Engineer: A lone tyrosine sits near one end of a largely hydrophobic, helical site on our target, a Mon2/Sec7/BIG1-like dimerisation and cyclophilin-binding domain-containing protein from Peronosporaceae.

The target sequence is: MDFLRLLSADLHALRGEAKRKYPVVKEAVDRALETLPALQQQYAALLRVEGRAPGPGHPLFKSESVLRPFLLACNHTNASHKILVLALASIQRLVSWDAIDPASVGSILRVLQIQAEKNSHVDVQVKLLQTLLQLVTLAYEDKKDGEETPTRRTEISQSATGERFG

The starting 70-residue minibinder is: SLEELRRRDREFMRLLEEIFKIADDIRRRAPEGSERVETHIRRSARVFKDLQRDFEKRLRRERREERKEQ

Predicted complex (target, then binder):
Amino acid sequence: MDFLRLLSADLHALRGEAKRKYPVVKEAVDRALETLPALQQQYAALLRVEGRAPGPGHPLFKSESVLRPFLLACNHTNASHKILVLALASIQRLVSWDAIDPASVGSILRVLQIQAEKNSHVDVQVKLLQTLLQLVTLAYEDKKDGEETPTRRTEISQSATGERFG
Amino acid sequence: SLEELRRRDREFMRLLEEIFKIADDIRRRAPEGSERVETHIRRSARVFKDLQRDFEKRLRRERREERKEQ
């Protein structure tokens, strides 16, 4: 599965940048890497049992342990521009896969606010803005889907034609 | 229901306000004349306004449907 492979690569890249300079971040990366084998096994089991792979937005991918090292990097008082760009890019990957627990959105906004208030490096600022746009887009799509998710009355009348929504 | 739709609207609007505040902080910290930052700020503001407009249209549709049921 490409998402889990890319996520593993993200964690290894962060680990390499953090190892001697940011030991708390490195430790959180190690904890996240330890959870990936179980996640891969659960993915494979769901595919085998249900006949289809879990996709974007599935609860399986909404791991706080996986998100934590990237948030710690963004919240670090002495975070370099390089580690910030790496962590933000990885947060963007999680958002694009809808791999963010709604309860964690506030934590992401808090670290974005911290960096927004103090960081003047253009590459970081662009990444912050990209991340903000992705978060609002995700939140809007979730609210739109919640309104179209089957309240049986509304969705039944909308789908009376049996369209596969094409 | 209208109550659930209004709750979702308040939550989304609160999120949008927080995001505007963060974007404004980024703008204040940007080097003067940074076209890259200004370009992304303008793009983001346009998308946010479009999403807000779409959401308001859906809210008006739901109010019309609720009145018909009464």

How do they meet?

Analyst: Every structure and binding outcome here is computed, not measured. Two binder helices cover the target's Leu129, Leu132, Leu133, Val136 and that tyrosine, Tyr140, with charged residues around the edges.

Engineer: The first round is L15A. Binder Leu15 only grazes target Val105, Leu109, Val136 and Ala139. Does the substitution hurt predicted binding?

Analyst: Yes, it hurts predicted binding badly, and the variant cannot be placed on the target with confidence. Such light contacts hardly explain that, though leucine may fill space that steadies the binder. The starting design remains the current lead.

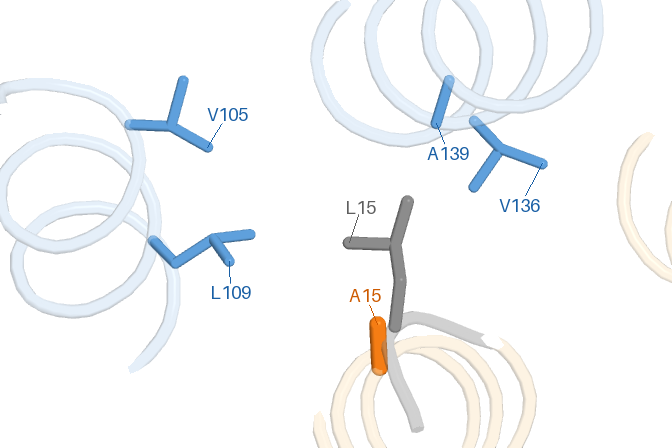
L15A is shown with the old side chain gray, the new one orange, and target Val105, Leu109, Val136 and Ala139 blue. These views use one predicted model apiece and draw its polar contacts as dashes; only those that persist from model to model count as bonds in the text.

Engineer: Arg43, on the binder's second helix, has no lasting target contact. Could R43K give a tighter hold?

Analyst: No, the modelled hold stays similar. Lysine finds no steady partner either and preserves the charge, so presumably little changes. Arg43 stays.

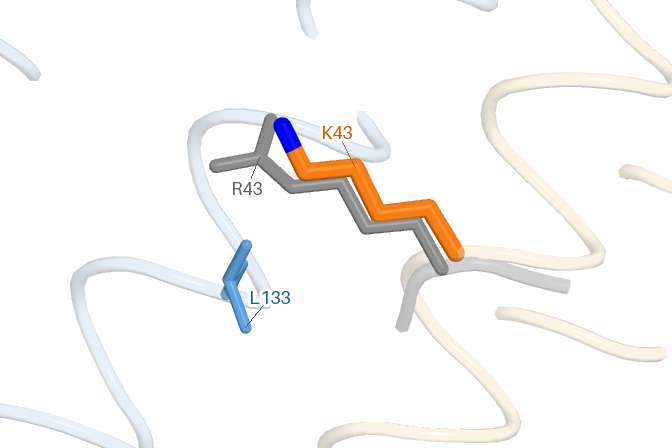
R43K is shown with target Leu133.

Engineer: Binder His40 rests against target Val126, Leu129 and Gln130. What does H40V do to complex formation?

Analyst: Complex formation is predicted to be disfavoured. Valine reaches only Leu129, which suggests it is too short to cover the surface that the histidine ring spans.

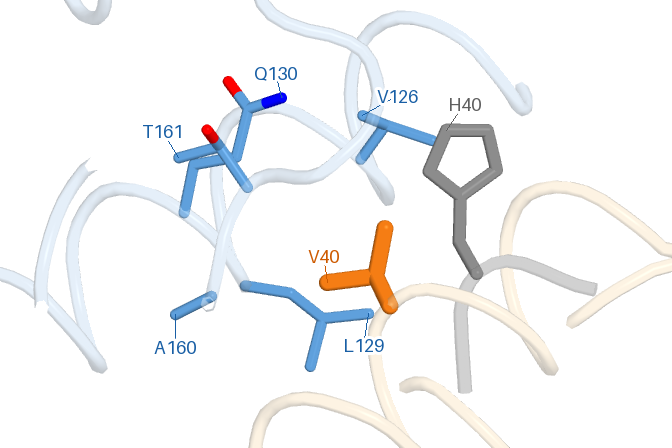
H40V is shown with target Val126, Leu129 and Gln130.

Engineer: Arg8, on the binder's first helix, lies against target Lys143 and Gly146, with a backbone hydrogen bond to that lysine. How does R8Y fare against the current lead?

Analyst: It is predicted to fare worse. Tyrosine still touches Lys143, but the hydrogen bond and the Gly146 contact disappear, which may account for the decline.

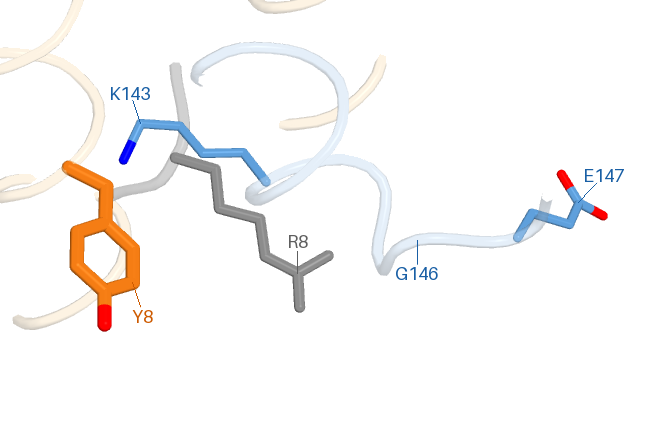
R8Y is shown with target Lys143, Gly146 and Glu147.

Engineer: Binder Arg36 touches target Val122 and forms a salt bridge with Asp123. Does R36E improve affinity?

Analyst: No, predicted affinity drops. Glutamate contacts target Val126 but puts a negative charge beside Asp123, probably turning attraction into repulsion.

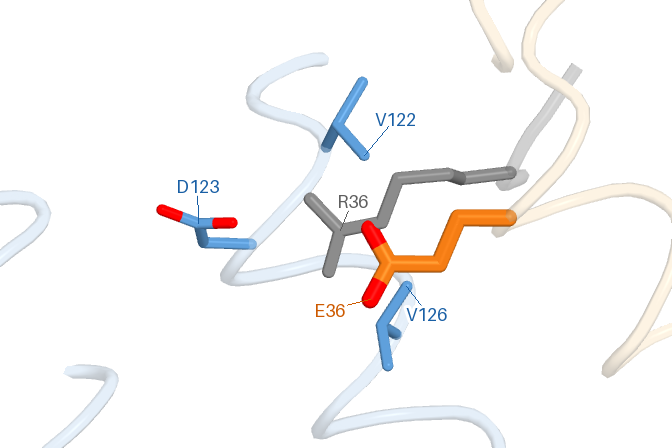
R36E is shown with target Val122, Asp123 and Val126.

Engineer: R36A replaces that same bridging arginine with a small, neutral residue. Does it reduce the hold?

Analyst: Yes, the computed hold is reduced. Alanine only brushes target Val122 and Val126, and a new salt bridge from binder Asp9 to target Lys143 does not compensate. Both replacements lose the bridge to Asp123, so that pairing itself seems valuable. Arg36 stays.

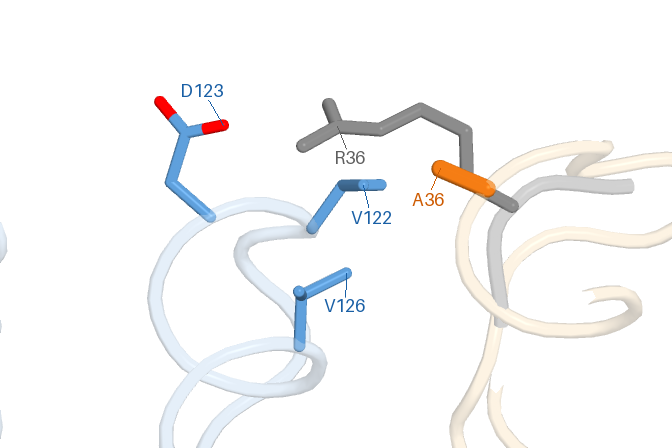
R36A is shown with target Val122, Asp123 and Val126.

Engineer: Ala30, in the binder's loop, makes glancing contact with target Gln125. Does A30G hurt binding?

Analyst: Yes, predicted binding suffers greatly. Glycine still skims Gln125, but the binder shifts and its Arg29 loses a backbone hydrogen bond to that glutamine. Glycine's flexibility may unsettle the turn that positions the helices.

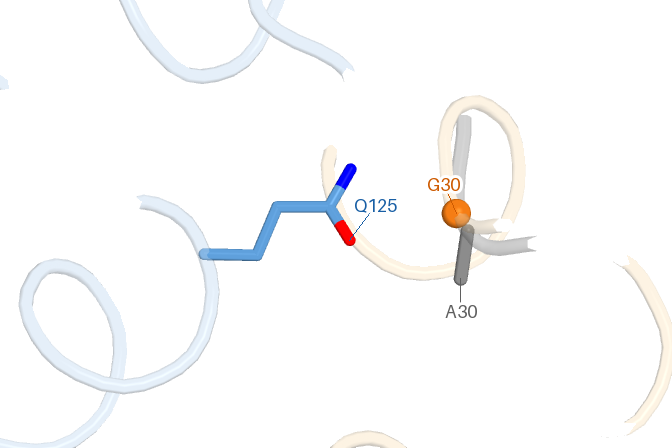
A30G is shown with target Gln125, the old binder overlaid on the new pose.

Engineer: Asp25, on the binder's first helix, sits against target Ala116 and near the similarly charged Glu117. Could D25S give a tighter hold?

Analyst: Yes, a tighter hold is predicted. Serine contacts both residues and hydrogen-bonds to target Gln113. Elsewhere, binder Asp9 gains a salt bridge to target Lys143, while binder His40 and Ile41 lose contact with target Leu129. Relief of charge repulsion is a plausible reason for the gain. D25S is carried forward in the current lead.

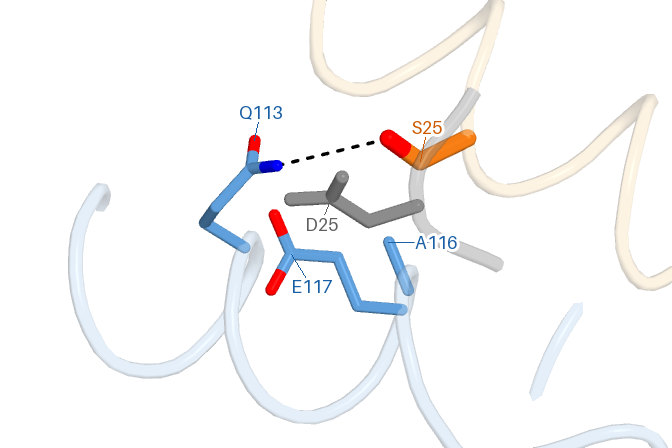
D25S is shown with target Gln113, Ala116 and Glu117.

Engineer: Val47, on the binder's second helix, leans on target Leu133. Predict the effect of V47D on complex formation.

Analyst: It is predicted to be strongly disfavoured. Aspartate still meets Leu133, and binder Ser25 loses its hydrogen bond. Pressing a carboxylate against leucine probably strips away its water without supplying a polar partner.

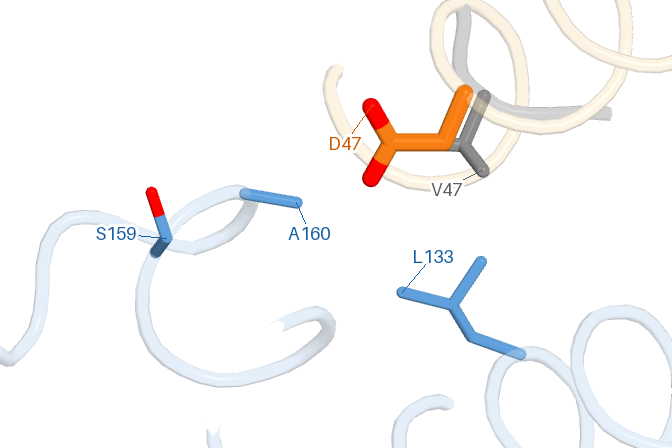
V47D is shown with target Leu133, Ser159 and Ala160.

Engineer: In the current lead, Phe12 on the first helix nestles against target Val136, Ala139 and Tyr140. How does F12W compare?

Analyst: It fares worse in the prediction. Tryptophan touches target Ala139, Tyr140 and Lys143 and hydrogen-bonds to the Ala139 backbone, but gives up Val136. The larger ring may fit the hydrophobic patch less well, despite the added bond.

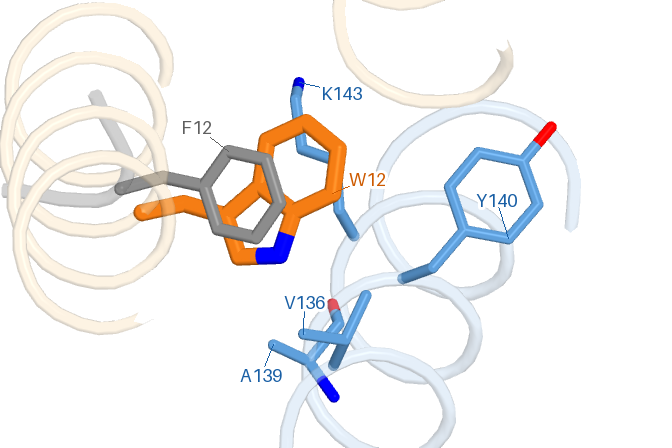
F12W is shown with target Val136, Ala139, Tyr140 and Lys143.

Engineer: Does F12R, replacing the same ring on that patch, improve affinity?

Analyst: No, expected affinity drops. Arginine reaches target Ala139, Asp142 and Lys143 and bonds to the Asp142 backbone, but brings positive charge close to Lys143. Like tryptophan, it abandons Val136, so that nonpolar contact may be why phenylalanine is preferred.

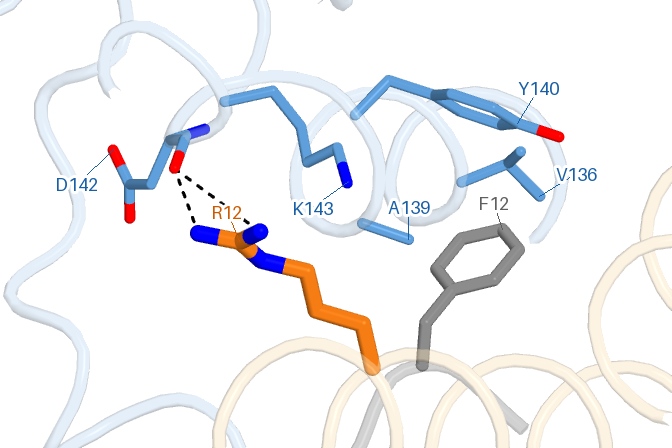
F12R is shown with target Val136, Ala139, Tyr140, Asp142 and Lys143.

Engineer: Glu62, late in the binder's second helix, lies near another negative charge, target Glu147. Does E62F reduce the hold?

Analyst: Yes, the modelled hold is reduced. Phenylalanine finds no stable contact, while binder Ser25 and Ile26 lose hydrogen bonds to target Gln113 and Gln125, respectively. The local contacts don't explain this result.

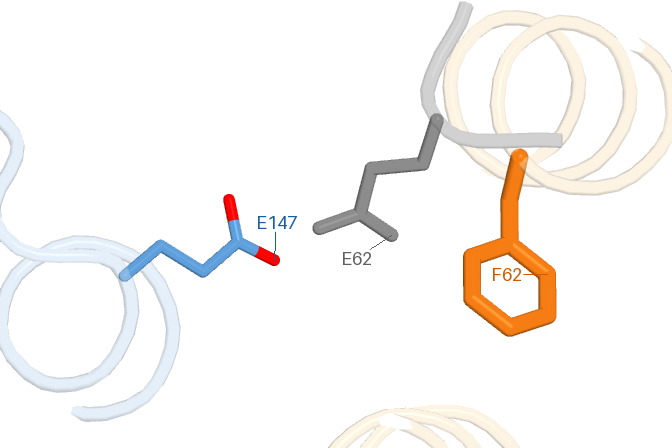
E62F is shown with target Glu147.

Engineer: A30K returns to the binder's loop alanine that grazes target Gln125. Does it hurt binding?

Analyst: No, it is predicted to help, and A30K joins D25S in the current lead. Lysine also only grazes Gln125, and some packing is lost elsewhere, so the contacts offer no explanation. Perhaps lysine restrains the backbone as alanine does, unlike glycine, while better suiting a water-facing loop.

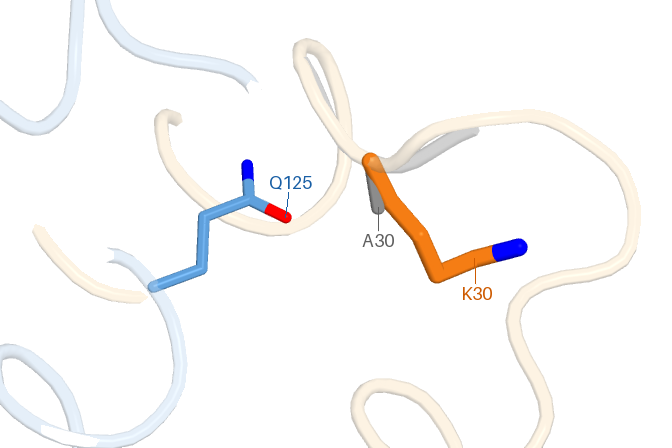
A30K is shown with target Gln125.

Engineer: Ile19, on the binder's first helix, now rests on target Leu132. Could I19F give a tighter hold?

Analyst: No, the predicted hold stays similar. Phenylalanine reaches target Leu129 as well, but the binder shifts. Its Arg8 gains hydrogen bonds to the target backbone at Tyr140 and Glu141, while its Asp9 loses the salt bridge to target Lys143. The gains and losses may cancel, and Ile19 stays.

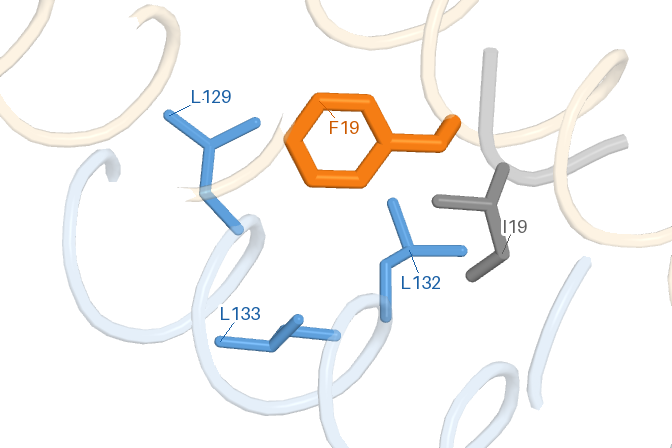
I19F is shown with target Leu129, Leu132 and Leu133, the old binder overlaid on the new pose.

Engineer: Val37, early in the binder's second helix, contacts target Val122 and Gln125. What is the prediction for V37L?

Analyst: Complex formation is predicted to be favoured. Leucine settles against target Gln125 and Val126. Binder Ile19, Ile22 and Pro31 gain contacts with target Val136, Leu109 and Val122, respectively, although binder Ile26 lets go of Gln125. The longer side chain may seat the helices better. V37L enters the current lead.

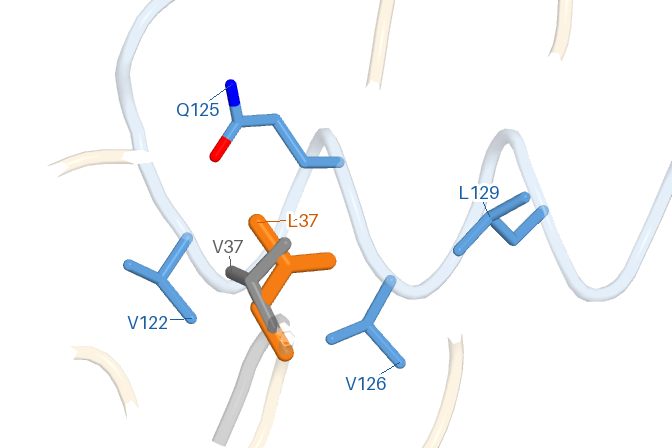
V37L is shown with target Val122, Gln125, Val126 and Leu129.

Engineer: L37G removes that side chain from against target Gln125 and Val126. How does it fare beside the current lead?

Analyst: It is predicted to fare far worse. Glycine scarcely reaches target Val122 and Val126, and new contacts along the binder's first helix do not make up for it. It likely leaves a gap and may weaken its own helix, so leucine stays.

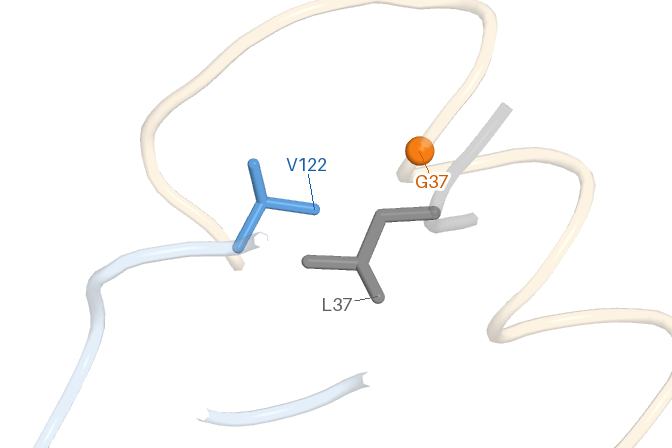
L37G is shown with target Val122, the old binder overlaid on the new pose.

Engineer: Which design is best overall?

Analyst: D25S/A30K/V37L, which is predicted to bind far better than the start and has a confidently modelled interface.

Its sequence is: SLEELRRRDREFMRLLEEIFKIADSIRRRKPEGSERLETHIRRSARVFKDLQRDFEKRLRRERREERKEQ

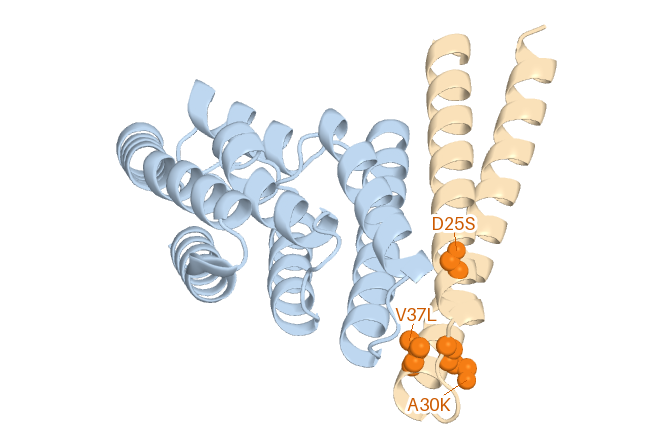
The final complex is shown with the target pale blue, the binder pale orange and the D25S/A30K/V37L side chains as orange spheres.

Engineer: What does this target want from a binder?

Analyst: The predictions favour a nonpolar centre. Binder Phe12, Ile19, Ile22, Ile26, Ile41, Val47, Phe48 and Leu51 cover the target's hydrophobic stretch from Leu128 to Tyr140, and binder Asp54, Phe55 and Arg58 hydrogen-bond to that tyrosine, though most of these positions are not varied here. Size matters on the binder, with leucine preferred at 15 and 37, phenylalanine over tryptophan at 12, and histidine over valine at 40.

At the edges, the predictions favour binder Arg36 opposite target Asp123, a small neutral residue at binder position 25 near target Glu117, and lysine at loop position 30. The binder's Ser25 hydrogen bond is absent from the final model, so shedding the charge may matter more.

The binder changes they disfavour are glycine at 30 or 37, alanine at 15, charge at 12 or 47, loss of the positive charge at 36, and the aromatic replacements tried at the outlying positions 8 and 62.